Biochemist: The target is septum site-determining protein DivIVA from Bacillota, with the sequence MAQKDVDFPIKFRGYDPEAVDDYLEDLDRSQARLEKQLASMQEEVTKLREENKILSHRISIHEKANEEIARLALKEASDLIEKAKRNANLILKESLDYVRTLSGEVEGFKEQAATFRASVQKMSQDLLDTIDNSEVYYLINEGSKSNDHASLMVDNDDMLKK
The starting design is a 78-residue minibinder: MDEEIEKELKKLKEKLEENKKLYDKLNKLVEKLKKNPDISDDIVKVFERIVEDFKNLIEVEKEFIKAFEEKVKTKKKK

Backbone model:
């Protein structure tokens, strides 16, 4: 609303035309400045939203890759423990069979064999506990992280429209 | 003198060495997990417990093979 676009009649007991024209010119400058600032802020919000969207996508990809690393690590650990369990059982079986063949009796050796078997069982049980805990953690954490990022984007958009 | 005893001991010790190699692989795997900040500390602790159990298994295997050797050599002397 430029001062040149409005033509006010001169009246007796009216305001000073020059003072009114100066005030309107100042208002026009202030309005133009605010409009430019608003446009700049809107552009910045658009850029930040786009950047936030890209970063959220990259975080999601990184989280999925790390979940897969944990799953592969658990599978590899399971394979290693099964191989170790087979080797331990072979040590146990072959030594007991040989002592029986040699002496016909394993007395005095049974306690060491029981301790050894207990160690194998403990390792196997701790692996099973790991598998169960991993699956629960995985399911809970995956759902929570994705939803939090989407929620933050919506609130800022609504504020700018006002 | 007793070539059969030494052959059987060699078989048992070979299996122990295989399990030591498997332990080294598992330990390296867990060290990788500890370096990843996105992996939960609770998960790492459970894997560390498994590594400790495996280390204990190797120590128990060593003692068991030693007990086997003593049992077999004592019996042969009689």
């Amino acid at each position: 609303m430029a001062q040149k676009d409005v033509d006010f009649p001169i009246k007796f007991r009216g305001y000073d035309p020059e003072a009114v024209d100066d005030y309107l010119e100042d208002l026009d400058r202030s309005q133009a400045r605010l409009e430019k600032q608003l446009a700049s802020m809107q552009e910045e919000v658009t850029k930040l939203r786009e950047e936030n969207k890209i970063l959220s996508h990259r975080i999601s990809i990184h989280e999925k890759a790390n979940e897969e690393i944990a799953r592969l690590a658990l599978k590899e650990a399971s394979d290693l423990i099964e191989k170790a369990k087979r080797n331990a059982n072979l040590i146990l079986k072959e030594s007991l069979d040989y002592v029986r063949t040699l002496s016909g009796e394993v007395e005095g050796f049974k306690e060491q064999a029981a301790t050894f078997r207990a160690s194998v069982q403990k390792m196997s049980q701790d692996l099973l506990d790991t598998i169960d805990n991993s699956e629960v953690y995985y399911l809970i954490n995956e759902g929570s992280k994705s939803n939090d990022h989407a929620s933050l984007m919506v609130d800022n958009d609504d504020m700018l429209k006002k | 003198m007793d070539e059969e005893i030494e052959k059987e001991l060699k078989k048992l010790k070979e299996k122990l060495e295989e399990n030591k190699k498997l332990y080294d692989k598992l330990n390296k795997l867990v060290e990788k997990l500890k370096k990843n900040p996105d992996i939960s500390d609770d998960i790492v602790k459970v894997f560390e417990r498994i590594v400790e159990d495996f280390k204990n298994l190797i120590e128990v295997e060593k003692e068991f093979i030693k007990a086997f050797e003593e049992k077999v050599k004592t019996k042969k002397k009689k």
Structures and outcomes alike are computed here, so any change in binding is a prediction, not a measurement. The first design carries two mutations in the binder's second helix, Asn56→Ser and Phe64→Gln. How does it compare with the start?

Structural biologist: The pair is predicted to be tolerated, with binding about level, so the start remains the working design. Phe64 lies among the target's Ile91, Leu92, Ser95, Phe109, Gln112, Ala113 and Phe116. Gln64 keeps only Phe116 from that group but adds a hydrogen bond to Ser95, which may offset some of the lost hydrophobic contact. Residue 56 only grazes the target's Ser119, as Asn or as Ser.

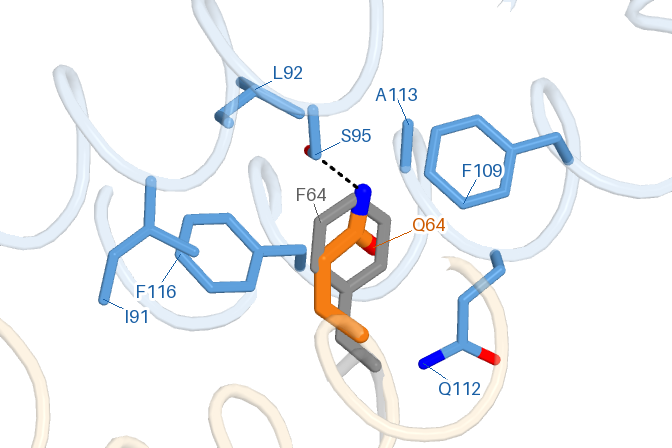
Phe64→Gln, with the old side chain in gray, the new one in orange and target residues including Ile91, Phe109 and Phe116 in blue. Throughout, dashed lines are the polar contacts of just the one model drawn; the discussion ignores those that don't recur across predictions.

Biochemist: Next come Lys15→Asp in the first helix and Val60→Leu in the second. What do they do?

Structural biologist: This design is a far poorer predicted binder, and the working design stands. Lys15 rests against the target's Asn87 and Ile91, while Val60 meets Thr115 and Phe116. The model settles on no reliable binding mode for the variant, so there are no new contacts to compare. Asp is shorter than Lys and probably covers Ile91 less well, but the pair cannot show which mutation does the harm.

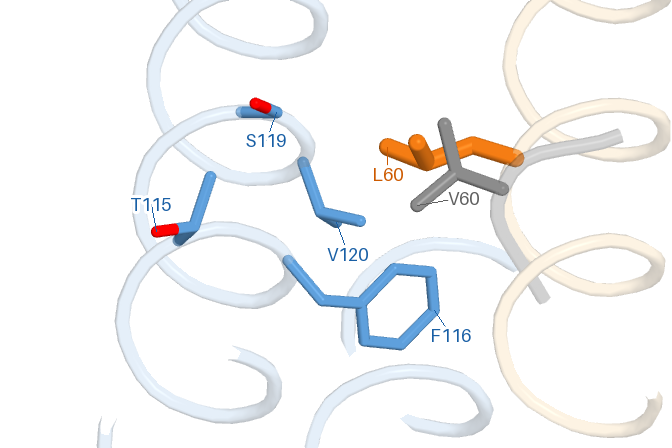
Val60→Leu, shown with the target's Thr115, Phe116, Ser119 and Val120.

Biochemist: What about Leu57→Pro and Val72→Ile, both in the second helix?

Structural biologist: Together they are predicted to be severely damaging, and neither is kept. Leu57 sits against the target's Phe116, Ser119, Val120 and Met123; Val72 touches Tyr98 and Leu102. Again the variant has no dependable modelled pose. Proline tends to break a helix, so Leu57→Pro is the likelier culprit, though Val72→Ile is not tested alone.

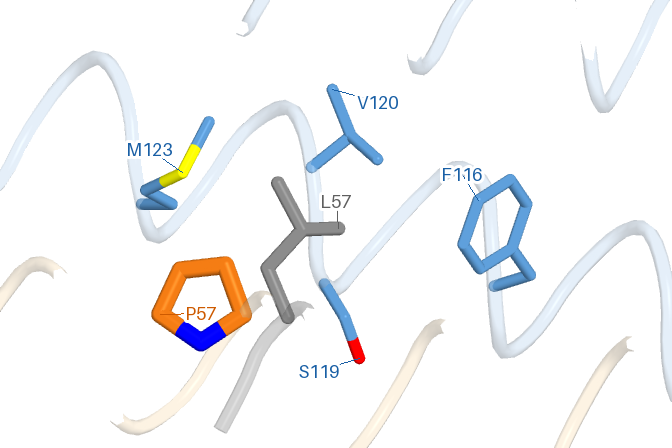
Leu57→Pro, shown with the target's Phe116, Ser119, Val120 and Met123.

Biochemist: The next design returns to position 64 with Phe64→Thr, and adds Val72→Met. How does it fare?

Structural biologist: Predicted binding weakens greatly, so the working design is unchanged. Its Phe64 reaches a broad hydrophobic patch on the target, from Ile91 to Phe116, and no trustworthy pose shows what Thr64 or Met72 would touch. Thr is perhaps too short to fill Phe's space or to reach Ser95 as Gln64 does. Met72 could also contribute.

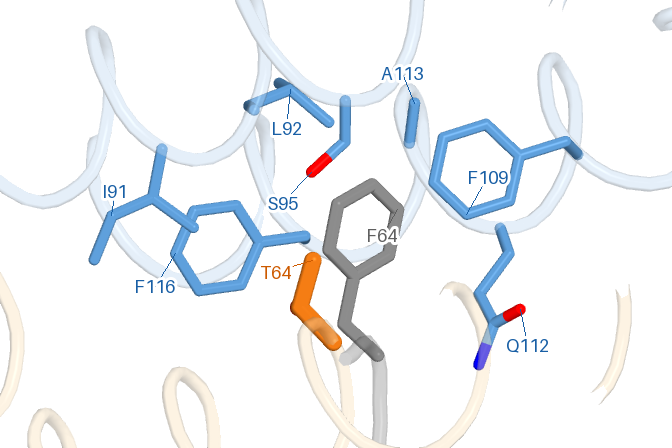
Phe64→Thr, shown with target residues including Ile91, Leu92, Phe109 and Phe116.

Biochemist: Now one mutation in each helix: Leu22→Phe in the first and Phe68→Met in the second.

Structural biologist: That design is a much poorer predicted binder and is dropped. Leu22 lies on the target's Lys83 and Ala84, and Phe68 sits among Ser95, Tyr98, Val99 and Phe109. The variant's pose is too uncertain to read. Met68 lacks the aromatic ring that faces Tyr98 and Phe109, which may matter, but a bulkier residue 22 could be at fault instead.

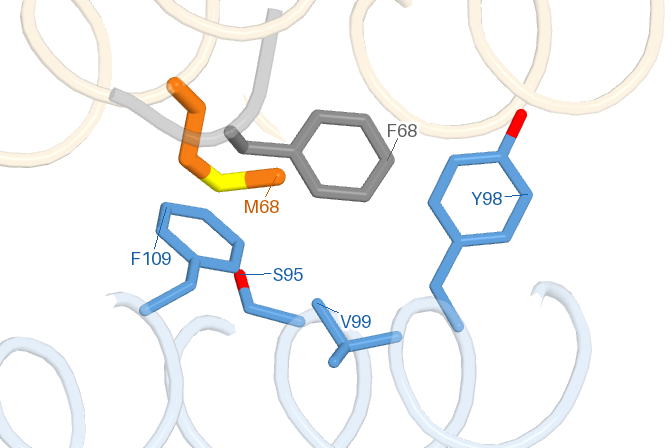
Phe68→Met, shown with the target's Ser95, Tyr98, Val99 and Phe109.

Biochemist: Consider Glu8→Asn, near the start of the first helix, and Lys75→Asn, near the end of the second.

Structural biologist: Predicted binding hardly moves, and the working design stays as it is. Glu8 touches the target's Tyr98 but sits near Glu94, a like charge. Asn8 keeps Tyr98 and removes that charge. Lys75 lies on Ser103; Asn75 hydrogen-bonds to Ser103 and also meets Leu102. Both sites seem to accept a smaller polar residue, at least in combination.

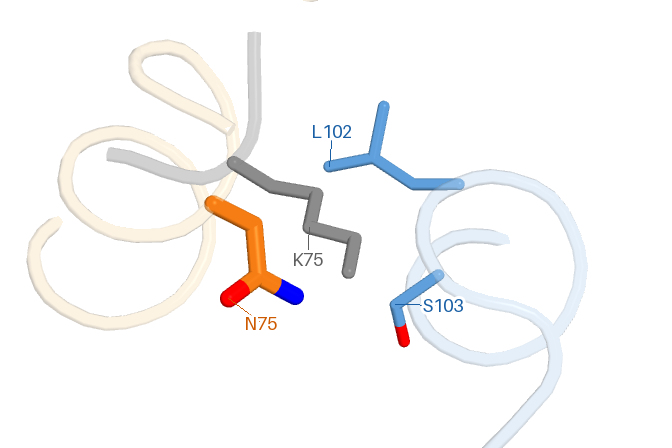
Lys75→Asn, shown with the target's Leu102 and Ser103.

Biochemist: Then Glu4→Gln in the first helix and Phe54→Tyr in the second?

Structural biologist: The pair is predicted to weaken binding, so it is not carried forward. Yet Gln4 makes fuller contact with the target's Tyr98 than Glu4 does, and Tyr54 keeps Phe54's contacts with Ala84 and Met123. The contacts therefore don't explain the loss. One possibility is that Tyr's hydroxyl is unwelcome in hydrophobic surroundings.

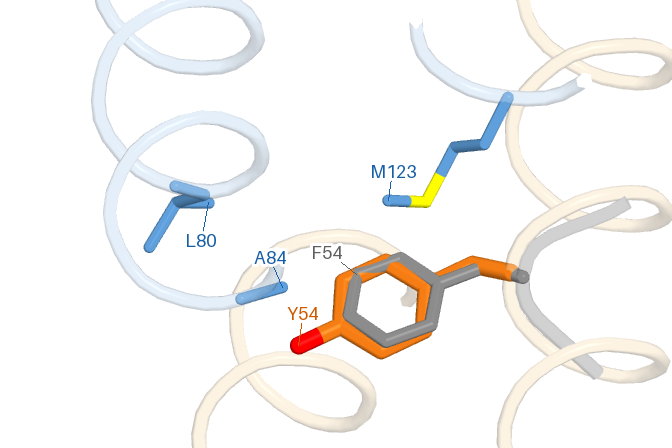
Phe54→Tyr, shown with the target's Leu80, Ala84 and Met123.

Biochemist: Position 54 changes again, to Leu, alongside Lys76→Met close to the binder's C-terminus.

Structural biologist: This one is predicted to be tolerated, neither better nor worse overall, and the working design holds. Leu54 gives up Phe54's contacts with the target's Ala84 and Met123 but meets Ile81, while the binder's Leu57 gains Ala88. Residue 76 has no steady contact either way. An aliphatic side chain appears acceptable at 54.

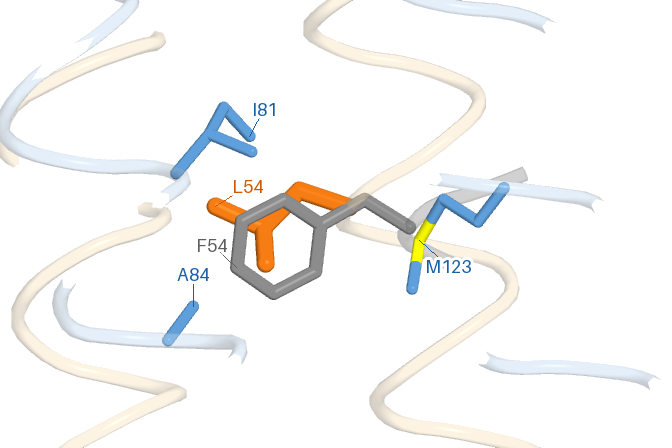
Phe54→Leu, shown with the target's Ile81, Ala84 and Met123.

Biochemist: How do Ile43→Val and Lys75→Arg, both in the second helix, compare?

Structural biologist: They leave predicted binding about the same, so nothing is carried forward. Val43 picks up the target's Val136, where Ile43 has no steady contact, but the binder's Leu29 loses Ala77. Arg75 stays against Ser103, as Lys75 does. Both swaps preserve the character of the side chain, which probably explains the small effect.

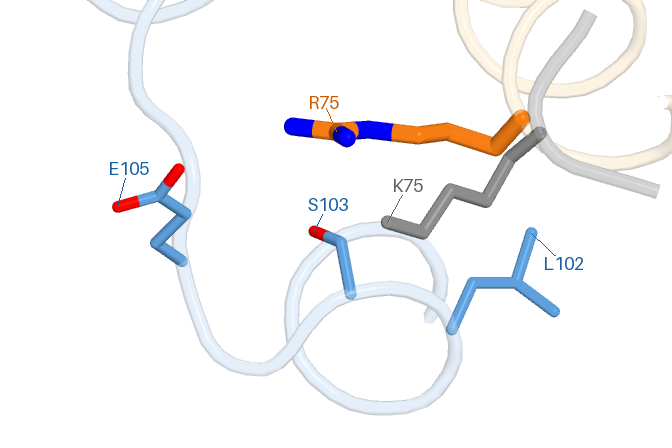
Lys75→Arg, shown with the target's Leu102, Ser103 and Glu105.

Biochemist: The next two are Ile5→Phe in the first helix and Asp53→Thr in the second.

Structural biologist: This design is a better predicted binder, and both mutations are carried forward into the new working design. Ile5 only grazes the target's Tyr98; Phe5 rests on it more fully, and its backbone hydrogen-bonds to Tyr98. Asp53 forms a salt bridge with Lys122 but lies close to Asp126. Thr53 gives up the salt bridge and meets Met123 and Leu127. Relief from the like charge of Asp126 may help, although the two mutations' shares cannot be separated.

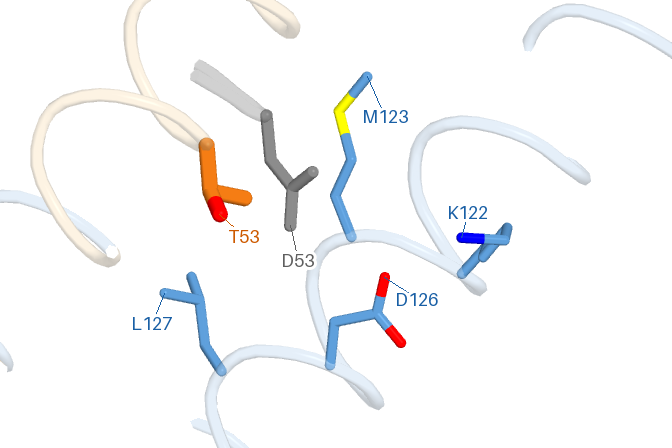
Asp53→Thr, shown with the target's Lys122, Met123, Asp126 and Leu127.

Biochemist: On that background, what happens with Phe47→His and Phe68→Tyr in the second helix?

Structural biologist: The result is a far poorer predicted binder, and the working design keeps both Phe residues. Phe47 nestles against the target's Ala73, Leu74 and Ala77, and Phe68 against Ser95, Tyr98, Val99 and Phe109. No reliable pose emerges for the variant. His is more polar than Phe and so a doubtful match for that Ala and Leu surface, but Tyr68 may share the blame.

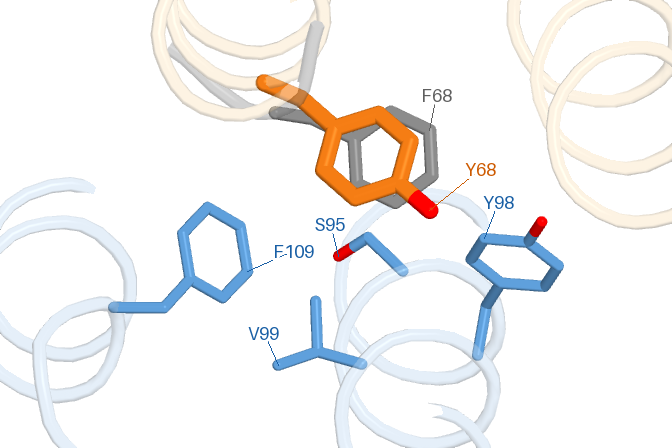
Phe68→Tyr, with the variant laid onto the earlier design's pose, near the target's Ser95, Tyr98, Val99 and Phe109.

Biochemist: Try Leu26→Phe in the first helix with Phe54→Met in the second.

Structural biologist: The combination is predicted to be damaging, though not drastically, and is set aside. Phe26 retains Leu26's contacts with the target's Ala77 and Leu80. In the current working design Phe54 meets Leu80, Ile81 and Ala84, whereas Met54 has no steady contact, and the binder's Val60 loses Ser119. These contacts don't settle which mutation costs more.

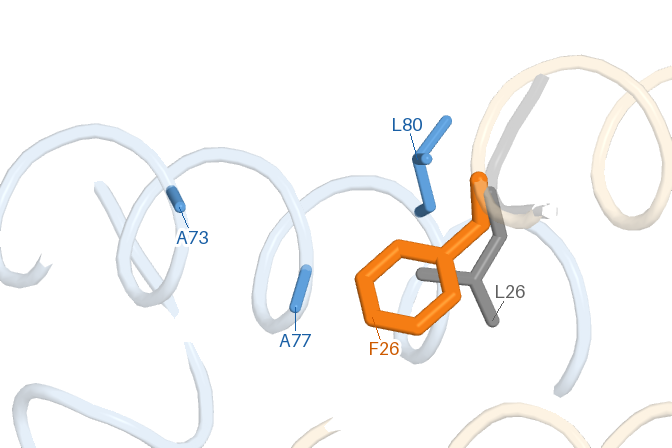
Leu26→Phe, shown with the target's Ala73, Ala77 and Leu80.

Biochemist: Positions 15 and 54 now change together: Lys15→Tyr and Phe54→Ile. What is the prediction?

Structural biologist: Binding is predicted to strengthen, so Tyr15 and Ile54 join Phe5 and Thr53 in the working design. Tyr15 keeps Lys15's contacts with the target's Asn87, Leu90 and Ile91, and its aromatic ring may suit the hydrophobic pair there better. Ile54 touches Ile81, Ala84 and Leu127 only lightly. Elsewhere, the binder's Lys11 reaches Glu94, Glu18 reaches Asn87 and Glu61 reaches Ala88. The gain belongs to the pair, not demonstrably to either mutation.

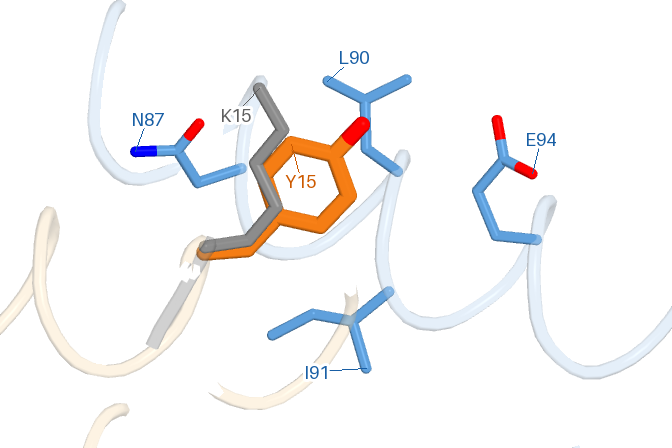
Lys15→Tyr, shown with the target's Asn87, Leu90, Ile91 and Glu94.

Biochemist: What follows from Asn19→Asp in the first helix and Thr53→Glu in the second?

Structural biologist: This is a poorer predicted binder, and the working design is retained. Asn19 hydrogen-bonds to the target's Asn87 and to the backbone of Ala84; Asp19 keeps only the first of these bonds. Glu53 loses Met123, though not Leu127, and places a negative charge near Asp126. That repulsion is a plausible cost, but the lost bond at 19 may count too.

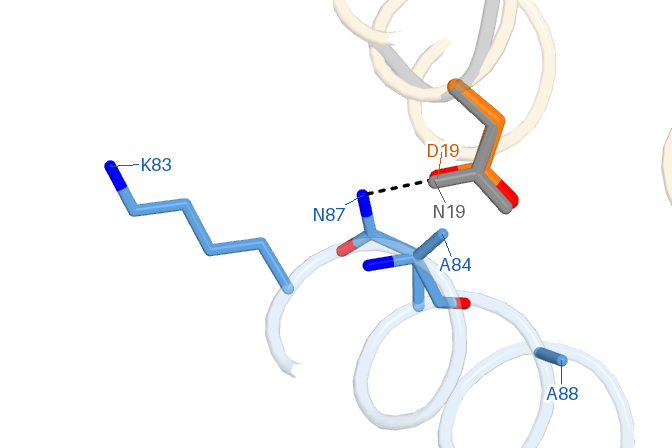
Asn19→Asp, shown with the target's Lys83, Ala84, Asn87 and Ala88.

Biochemist: And Glu8→Tyr in the first helix with Phe47→Glu in the second?

Structural biologist: Together they are predicted to weaken binding, so neither is adopted. Tyr8 still touches the target's Glu94 and Tyr98. Glu47 hydrogen-bonds to the backbone of Leu74 but loses Ala73 and Ala77, and the binder's Lys11 loses its contact with Glu94. A charged side chain probably fits poorly where Phe47 meets a hydrophobic surface.

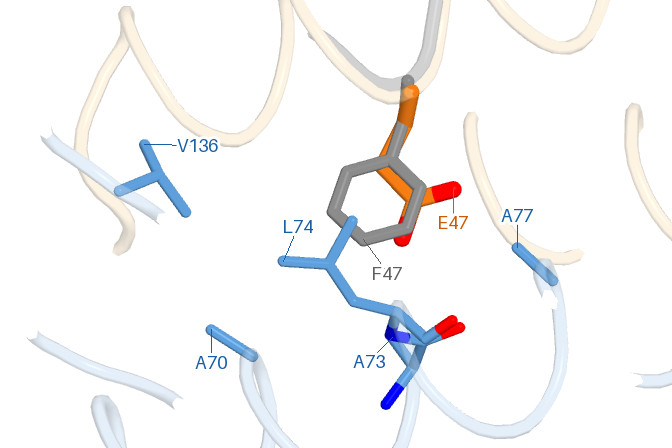
Phe47→Glu, shown with target residues including Ala73, Leu74, Ala77 and Val136.

Biochemist: Next, Phe5→Met in the first helix and Lys71→Arg in the second.

Structural biologist: Predicted binding is poorer, and Phe5 and Lys71 stay. The direct contacts look unchanged: Met5 still meets the target's Tyr98, and Arg71 still meets Gly108 and Phe109. Losses appear elsewhere, including the binder's Lys75 hydrogen bond to the backbone of Ser103. Met5 also lacks an aromatic ring to set against Tyr98, which may contribute.

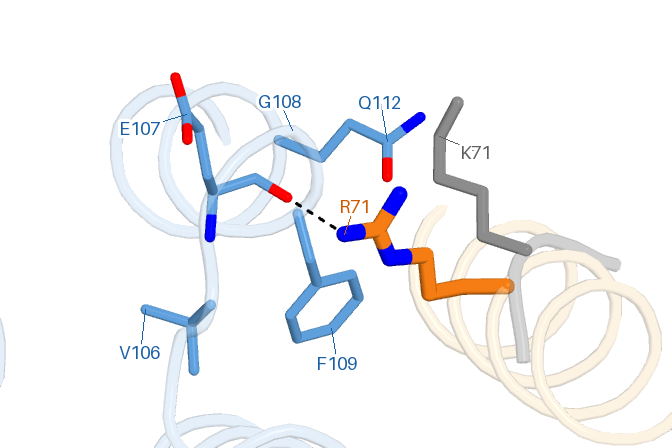
Lys71→Arg, shown with target residues including Glu107, Gly108 and Phe109.

Biochemist: Finally, Leu12→Ile in the first helix and Val72→Lys in the second?

Structural biologist: They make a far poorer predicted binder, and the working design is unchanged. Ile12 keeps the target's Ile91 and adds Glu94 and Ser95, so its contacts look no worse. Lys72 loses Val72's contact with Tyr98, and the binder's Lys75 again loses its hydrogen bond to Ser103's backbone. Replacing a hydrophobic residue with a charged one at 72 is the likelier problem, but that remains an inference.

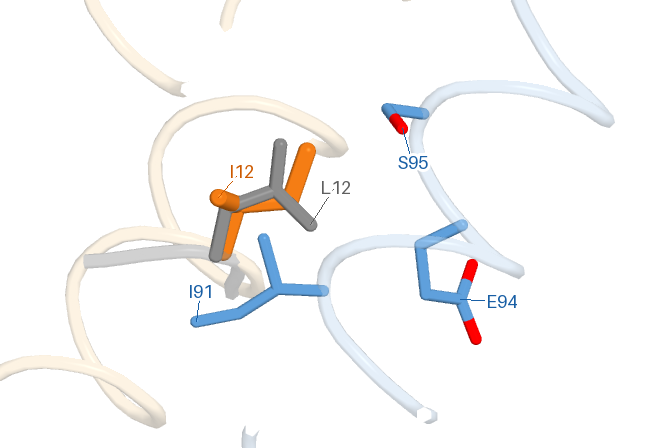
Leu12→Ile, shown with the target's Ile91, Glu94 and Ser95.

Biochemist: Which design leads overall, then?

Structural biologist: The one with Ile5→Phe, Lys15→Tyr, Asp53→Thr and Phe54→Ile, which is predicted to bind far better than the start. Its sequence is MDEEFEKELKKLKEYLEENKKLYDKLNKLVEKLKKNPDISDDIVKVFERIVETIKNLIEVEKEFIKAFEEKVKTKKKK

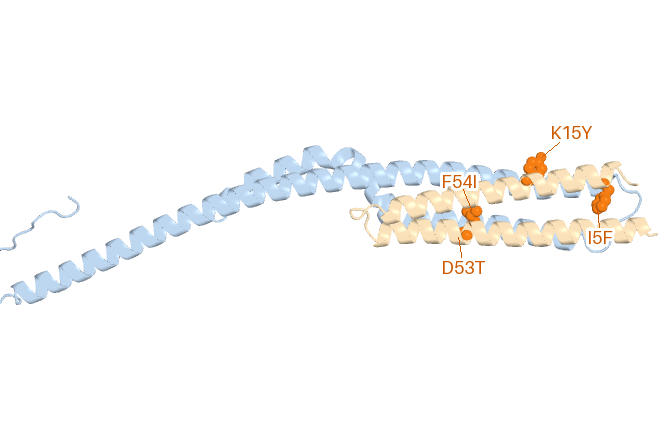
The whole final complex, with the target in pale blue, the binder in pale orange and the side chains that differ from the start as orange spheres.

Biochemist: So what does this target want from a binder?

Structural biologist: The predictions favor two helices presenting a hydrophobic face. In the first, Leu22, Leu26 and Leu29 cover the target's stretch from Ala73 to Ala84, while Leu12 and Tyr15 meet Ile91. In the second, Phe47 covers Ala73, Leu74 and Ala77, Leu57 meets Ala84, Ala88 and Met123, and Phe64 and Phe68 fill the region from Ile91 to Phe116.

Aromatic residues look best at 47 and 68, where every replacement tried belongs to a weaker pair. Position 64 is less strict: Gln appears in a level pair, Thr in a far poorer one. Phe at 5 and Tyr at 15 each arrive in a favorable pair. At 54, Leu and Ile look acceptable, while Tyr and Met appear only in poorer pairs.

Polar residues belong at the edges. Asn19 can bond to Asn87 and Ala84's backbone, Lys11 can pair with Glu94, and position 75 accepts Lys, Asn or Arg. The predictions advise against an acid at 53, near Asp126, a polar or charged residue at 47, Lys at 72, and proline within the second helix. Because every design changes two residues at once, these are leads to test singly, not settled rules.